# Mutating a nanobody against a RelE/ParE family toxin

The target is a RelE/ParE family toxin from a type II toxin-antitoxin system of Bacteroidota. Its site combines a short strand with neighboring helical surfaces bearing aromatic, aliphatic and charged side chains.

Target sequence: MADYAFLFVPIAANEYEEAFRWYEEKSVIAADGFIVAVQEAVNAVCTHPERYRNTYKNLRELTLKKYPFNLIYYIDELNKLIIIVSIYHHKRNPRRKYTKKR

Starting nanobody: QVQLVESGGGSVQAGGSLRLSCAASGYLQSFNAMAWFRQAPGKGDERVAVIRILTRRTNYADSVKGRFTISQDNAKNTVYLQMNSLKPEDTALYYCASTNSPNGDFSNGNWGQGTQVTVSS

In silico complex, binder last:
């Protein structure tokens, strides 16, 4: 019936804003497309929380369309929340996306 | 159920300034966007300013560009509208709204009850 709600933790919100600003300085069209890609990914995980791969402990991830980033999240079943913990660029060290201080 | 509570309204002479606040009962980072709307007597709603919470990208109605600034404070879960160079035509009930819609549509979002702004000549 109801979709899950989402919540970006502070680190993930900062990563999203930083990536957006980087694209914005290069191209307004690219920045707009990045917003759409993130919003589509968030909507997808809020609609089908368990569809995407479990890659580390209780974390799941999916790749954004057309952009070299992954959305990393976990599911808070009790509160019906998707907790987004990172928007992570493909070329960064994979271990760092799980070890950031909160 | 997120609640939105506006404050900061009042009366001011033309040319003056006011700062409106919209306090959310939940985290701002759970919304795609928030906006300020206004309704003057005998007129429909006007969307005055929009902020995309996660990117901080802003948008303004032409009638307020250069005079009004929307901003956010995530620690206080509050969005602001700084209104400068106020004109009598800015007189209206101002209220905030939030939306989780991917399209940025506020129709089914959360709405506050509003705070009155009156600008006298």
């Amino acid at each position: 019936m109801a979709d899950y709600a989402f919540l970006f933790v502070p680190i993930a919100a900062n990563e999203y804003e930083e990536a957006f600003r980087w694209y914005e300085e290069k191209s307004v069209i690219a920045a707009d497309g990045f917003i759409v890609a993130v919003q589509e990914a968030v909507n997808a995980v809020c609609t089908h929380p368990e569809r995407y791969r479990n890659t580390y402990k209780n974390l799941r991830e999916l790749t954004l369309k057309k952009y070299p980033f992954n959305l990393i999240y976990y599911i808070d079943e009790l509160n019906k929340l998707i907790i987004i913990v990172s928007i992570y660029h493909h070329k960064r060290n994979p271990r760092r996306k799980y070890t950031k201080k909160r | 159920q997120v609640q939105l509570v506006e404050s900061g309204g009042g009366s001011v002479q033309a040319g003056g300034s006011l700062r409106l606040s919209c306090a959310a009962s939940g985290y701002l980072q759970s919304f795609n966007a928030m906006a300020w709307f206004r309704q003057a007597p005998g007129k429909g709603d006007e969307r005055v300013a929009v902020i995309r919470i996660l990117t901080r990208r802003t948008n303004y109605a032409d009638s307020v560009k250069g005079r009004f600034t929307i901003s956010q404070d995530n620690a206080k879960n509050t969005v602001y509208l700084q209104m400068n160079s106020l004109k009598p035509e800015d007189t209206a009930l101002y209220y905030c709204a939030s939306t989780n819609s991917p399209n940025g549509d506020f129709s089914n979002g959360n709405w506050g009850q509003g705070t009155q702004v009156t600008v006298s000549s």

Each chain is numbered sequentially, without an antibody numbering scheme. All structures and binding changes here are computed, and none has been checked by experiment. Each mutant is made from, and compared with, the best design so far, called the template.

## 1. p.Arg56Leu + p.Pro102Asp

What happens when CDR2 loses a positive charge and CDR3 gains a negative one?

Prediction: The pair is predicted to weaken binding greatly, and is dropped. In the template, binder Arg56 forms a salt bridge with target Glu17, and Pro102 rests against target Asn43. The mutant cannot be placed reliably on the toxin. Losing the bridge may contribute, but neither mutation is isolated.

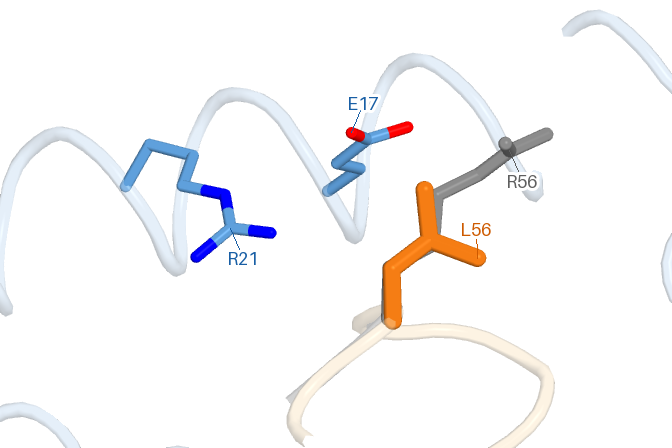
The p.Arg56Leu site with target Glu17 and Arg21, showing the old side chain in gray, the new in orange and target residues in blue. The close-ups each come from a single predicted structure, whose polar contacts are dashed; the text follows the consensus of the predictions, so the two can differ.

## 2. p.Tyr27Gly + p.Arg56Trp

What follows from removing a ring in CDR1 and adding one in CDR2?

Prediction: Much weaker binding is predicted, so the template stands. Glycine cannot reproduce Tyr27's packing against target Leu7, nor tryptophan the salt bridge to target Glu17. With no dependable model of the complex, either loss could be responsible.

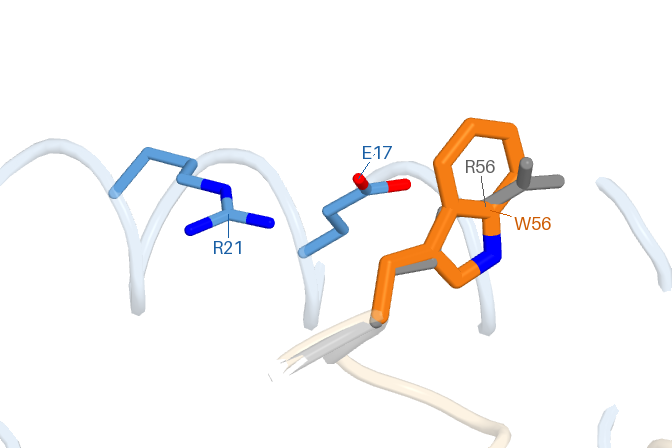
The p.Arg56Trp mutation overlaid on the template's pose, with target Glu17 and Arg21.

## 3. p.Arg52Thr + p.Arg57Glu

How does CDR2 respond to replacing its other two arginines?

Prediction: These mutations are predicted to weaken binding sharply and are discarded. Binder Arg52 lies against target Ile35, while Arg57 touches target Phe20 and pairs with Asp32. The mutant's placement is uncertain, though glutamate might be repelled by this acidic patch.

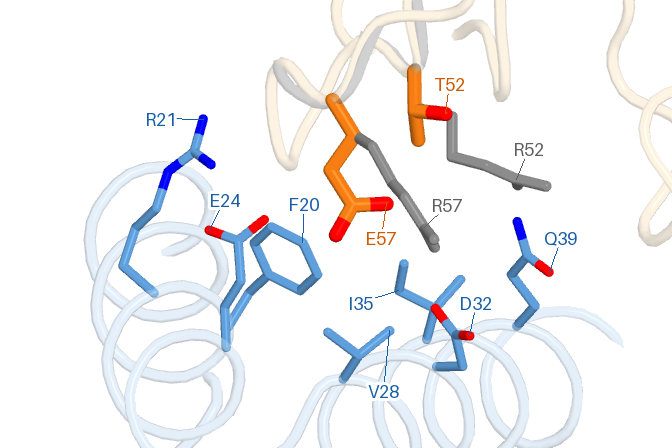
An overlay of p.Arg52Thr + p.Arg57Glu on the template's pose, with target residues including Phe20, Glu24, Asp32 and Ile35.

## 4. p.Pro102Val

What does valine do in place of the CDR3 proline?

Prediction: Valine is predicted to strengthen binding and enters the template. Its packing partner on the target shifts from Asn43 to Gln39, and binder Ser30 gains a hydrogen bond to the backbone of target Phe6. Releasing proline's backbone constraint may let the loops settle more comfortably.

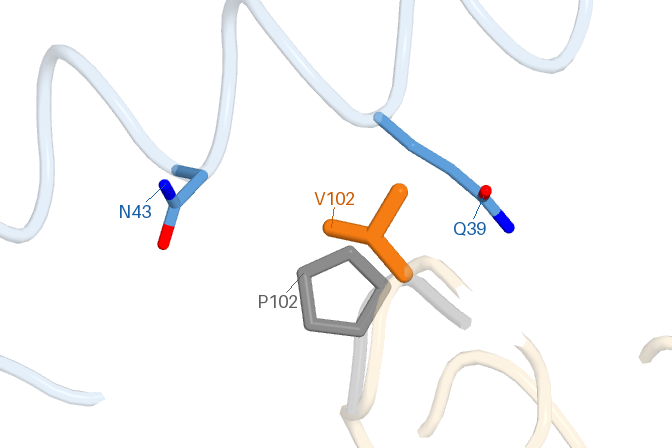
The p.Pro102Val site with target Gln39 and Asn43.

## 5. p.Ser30Tyr

What if that small CDR1 serine becomes aromatic?

Prediction: This is predicted to weaken binding severely, so serine stays. Its hydroxyl bonds to the target backbone at Phe6. The mutant yields no trustworthy arrangement, but tyrosine probably holds its hydroxyl too far out, on too bulky a ring, to do the same.

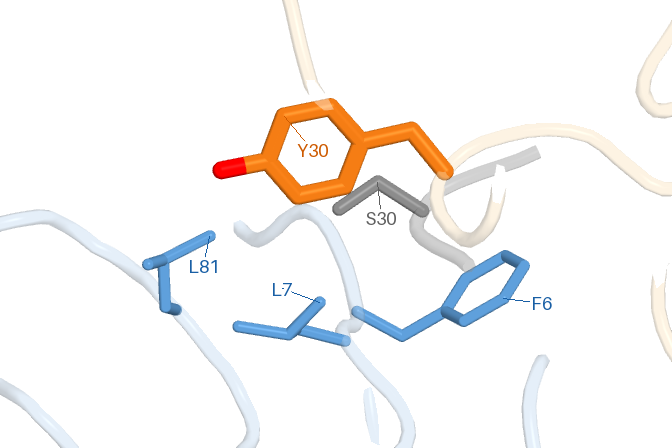
The p.Ser30Tyr site with target Phe6, Leu7 and Leu81.

## 6. p.Val102His

How does histidine compare with valine in CDR3?

Prediction: Histidine is predicted to weaken binding, and valine is retained. Both pack against target Gln39, but in the mutant binder Asn32 loses its own contact with that residue. The larger, more polar ring may disturb how the loops share this surface.

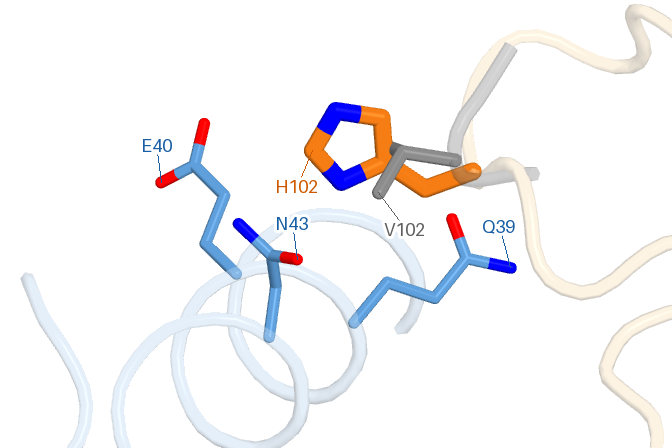
The p.Val102His site with target Gln39, Glu40 and Asn43.

## 7. p.Thr55Gln

What comes of a longer polar side chain in CDR2?

Prediction: Binding is predicted to stay about the same, and the template keeps threonine. Glutamine preserves packing on target Tyr16, Phe20 and Ile35 and the backbone's hydrogen bond to target Arg21, while adding a hydrogen bond to Tyr16. The cost of ordering and desolvating a flexible amide may offset that bond.

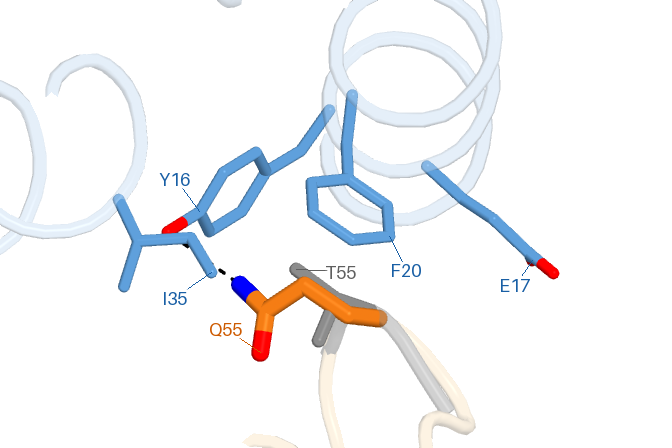
The p.Thr55Gln site with target Tyr16, Glu17, Phe20 and Ile35.

## 8. p.Gln29Asn

What does shortening a CDR1 side chain by one methylene do?

Prediction: The mutation is predicted to strengthen binding greatly and is carried forward. Like glutamine, asparagine packs against target Phe8 and makes a backbone-to-backbone hydrogen bond with it. Its side chain now also bonds to that backbone, suggesting that the shorter reach suits the strand's edge.

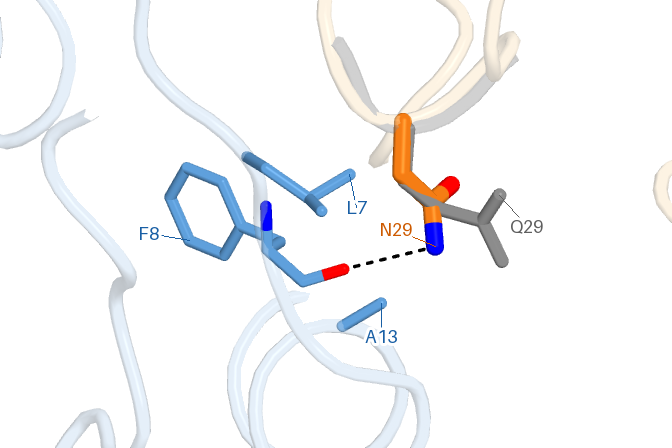
The p.Gln29Asn site with target Leu7, Phe8 and Ala13.

## 9. p.Ser101Asp

What is the effect of a negative charge at binder position 101?

Prediction: Predicted binding is essentially unchanged, and serine remains. Neither residue makes a lasting contact with the target, which probably explains the indifference.

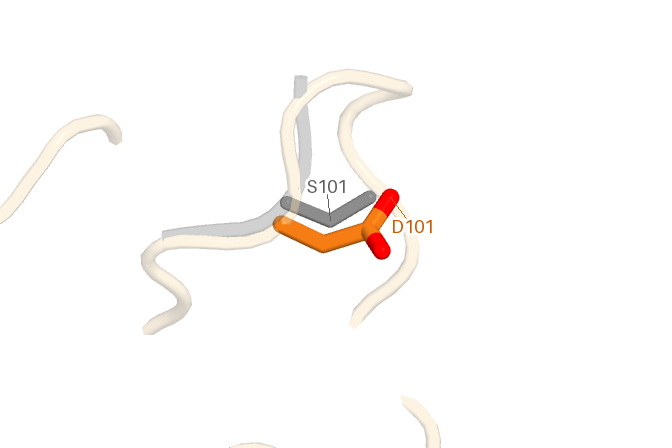
The p.Ser101Asp site, with no target residue near enough to draw.

## 10. p.Leu54Arg + p.Thr55Asn

How do a charge and an amide fare side by side in CDR2?

Prediction: Together they are predicted to weaken binding greatly, and neither is kept. Binder Leu54 lies against target Phe8 and Tyr16, and Thr55 against target Tyr16, Phe20 and Ile35. No convincing complex emerges for the mutant. Burying a charge on this largely nonpolar surface could be costly, although asparagine may share the blame.

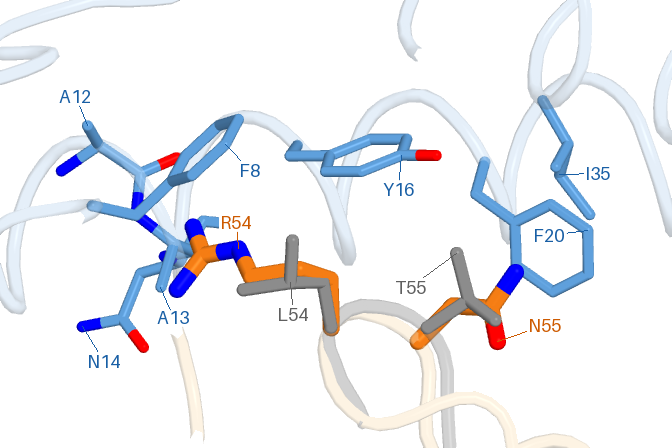
An overlay of p.Leu54Arg + p.Thr55Asn on the template's pose, with target residues including Phe8, Tyr16, Phe20 and Ile35.

## 11. p.Leu54Phe

What if the same leucine becomes phenylalanine?

Prediction: The ring is predicted to strengthen binding and joins the template. It keeps the contacts with target Phe8 and Tyr16 and also reaches Phe6 and Ala13. Fuller coverage of this hydrophobic patch seems to outweigh the loss of binder Arg56's packing against target Glu17.

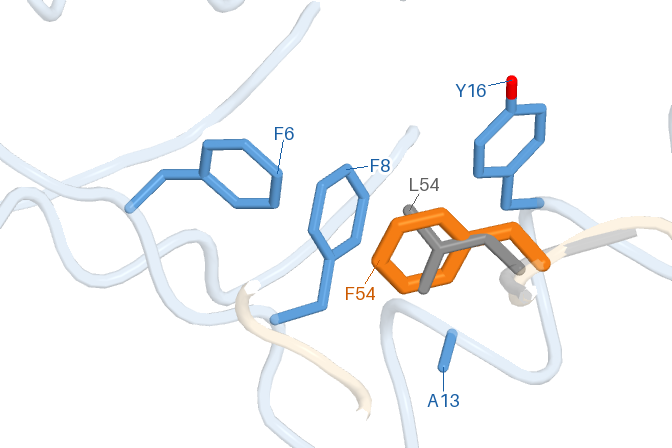
The p.Leu54Phe site with target Phe6, Phe8, Ala13 and Tyr16.

## 12. p.Phe31Tyr

What does adding a hydroxyl to this CDR1 ring do?

Prediction: No appreciable change in binding is predicted, so phenylalanine stays. Either ring only grazes target Phe6, presumably leaving the hydroxyl little to help or hinder.

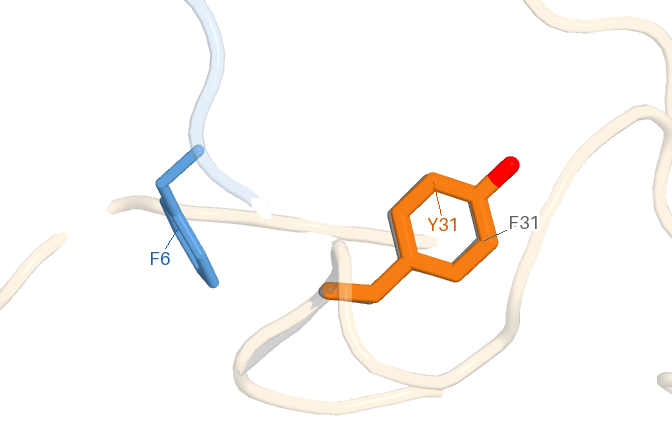
The p.Phe31Tyr site with target Phe6.

## 13. p.Ser101Asp

How does this aspartate behave now that the template carries Phe54?

Prediction: It is again predicted to leave binding about level and is not adopted. Binder position 101 still has no consistent partner on the target with either side chain.

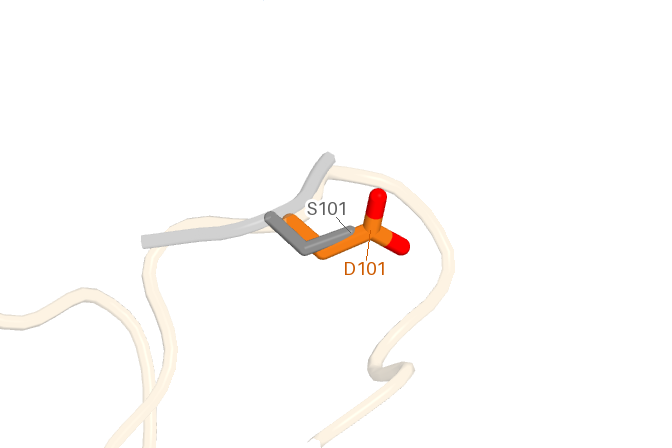
A close-up of p.Ser101Asp, with no target residue within drawing range.

## 14. p.Thr55Gln + p.Arg57Lys

What happens when glutamine at binder position 55 comes with lysine at 57?

Prediction: The pair is predicted to strengthen binding, and both enter the template. Gln55 trades packing on target Tyr16 for a hydrogen bond, keeping its other contacts. Arg57 in the outgoing template bridges to target Glu24 and Asp32; lysine retains the Glu24 bridge and the packing on target Phe20. Elsewhere, binder Arg56 gains a salt bridge to target Glu17, and binder Asn32 leaves target Phe6.

Glutamine alone is neutral on an earlier template, and lysine is not tested alone, so neither can take sole credit.

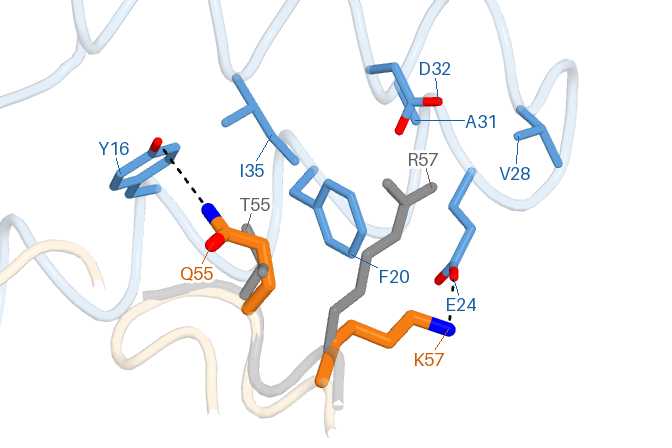
The p.Thr55Gln + p.Arg57Lys sites with target residues including Tyr16, Phe20, Glu24, Asp32 and Ile35.

## 15. p.Phe54Tyr

How is a hydroxyl received on the CDR2 ring?

Prediction: Tyrosine is predicted to weaken binding and is set aside. It still touches target Phe8, Ala13 and Tyr16 but loses Phe6, and binder Arg56 loses its bridge to target Glu17. Accommodating a polar tip may shift the ring and its loop.

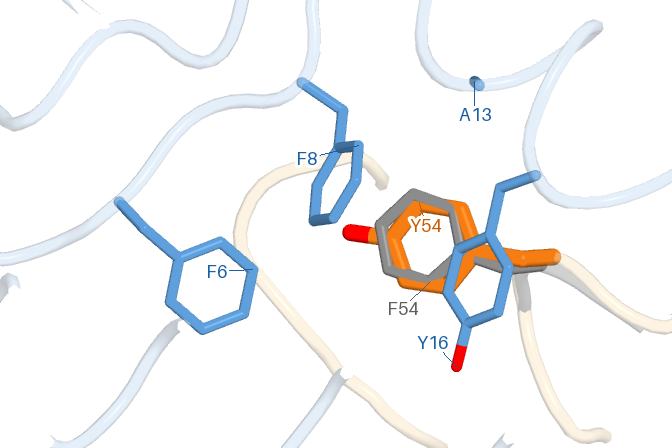
The p.Phe54Tyr site with target Phe6, Phe8, Ala13 and Tyr16.

## 16. p.Asn29Leu + p.Phe54Tyr

What if that tyrosine is combined with leucine in CDR1?

Prediction: The combination is predicted to weaken binding greatly, leaving the template unchanged. The mutant has no reliable docking position. Since tyrosine alone costs less, leucine probably adds to the damage: it resembles asparagine in size, but its side chain cannot hydrogen-bond to the backbone of target Phe8.

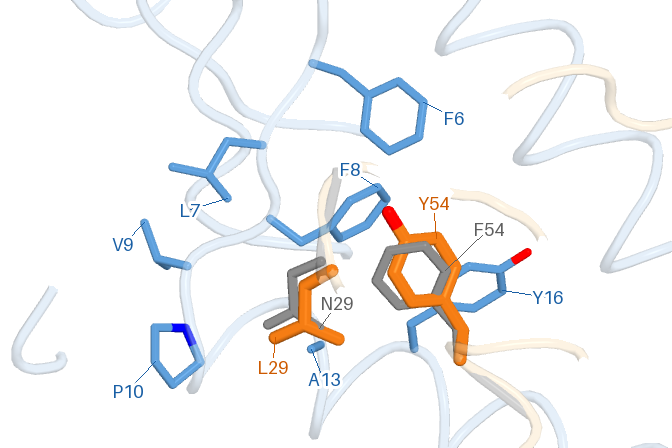
An overlay of p.Asn29Leu + p.Phe54Tyr on the template's pose, with target residues including Phe6, Phe8, Ala13 and Tyr16.

## 17. p.Lys57Leu

What follows when the CDR2 lysine becomes purely hydrophobic?

Prediction: A large weakening of binding is predicted, so lysine stays. It offers a hydrocarbon stem to target Phe20 and a charge to target Glu24, whereas leucine could supply only packing. The charge therefore appears important, though the mutant's contacts cannot be modelled with confidence.

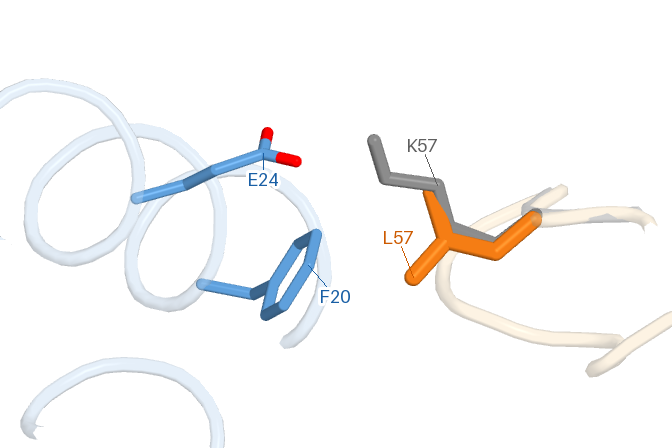
The p.Lys57Leu mutation overlaid on the template's pose, with target Phe20 and Glu24.

## 18. p.Phe54Leu

How does the original leucine fare in the remodelled CDR2?

Prediction: The reversion is predicted to weaken binding, and phenylalanine is kept. Leucine touches target Phe8 and Tyr16 but gives up Phe6 and Ala13. A new hydrogen bond from binder Arg56's backbone to target Arg21 apparently fails to compensate.

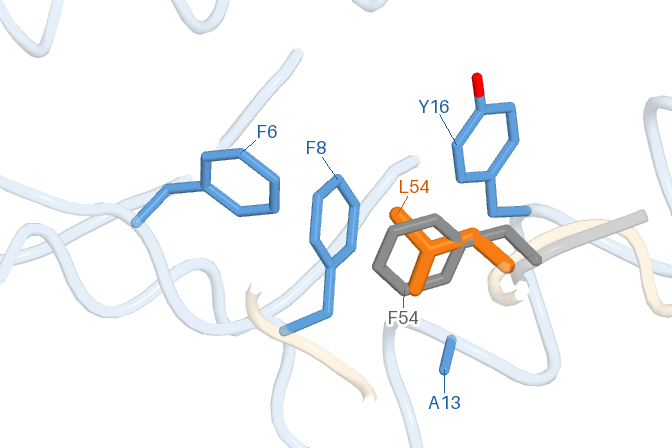
The p.Phe54Leu site with target Phe6, Phe8, Ala13 and Tyr16.

## The resulting design and the target's preferences

The best design carries p.Gln29Asn + p.Leu54Phe + p.Thr55Gln + p.Arg57Lys + p.Pro102Val. It is predicted to bind far more strongly than the starting nanobody, through a confidently modelled interface.

Final sequence: QVQLVESGGGSVQAGGSLRLSCAASGYLNSFNAMAWFRQAPGKGDERVAVIRIFQRKTNYADSVKGRFTISQDNAKNTVYLQMNSLKPEDTALYYCASTNSVNGDFSNGNWGQGTQVTVSS

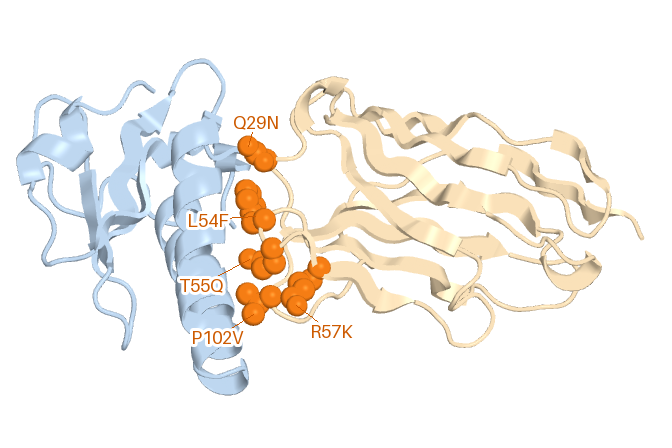
The whole final complex, with the target pale blue, the binder pale orange and side chains that differ from the start as orange spheres.

Along the target strand, the predictions favor short polar side chains that reach its backbone: binder Asn29 for target Phe8 and Ser30 for target Phe6. Between strand and helix, they favor phenylalanine at binder position 54 over leucine or tyrosine, covering target Phe6, Phe8, Ala13 and Tyr16.

On the helices, the favored arrangement has positive charges at binder positions 56 and 57, facing target Glu17 and Glu24. Gln55, adopted together with Lys57, bonds to target Tyr16 and packs against Phe20 and Ile35. At binder position 102, valine is preferred to proline or histidine and meets target Val36 and Gln39.

The predictions argue against bulk at binder position 30, losing the amide at 29, polarity at 54, and stripping positive charge from CDR2, although some of that evidence comes from paired mutations. Positions 31 and 101 tolerate the substitutions tried, with no expected gain in binding.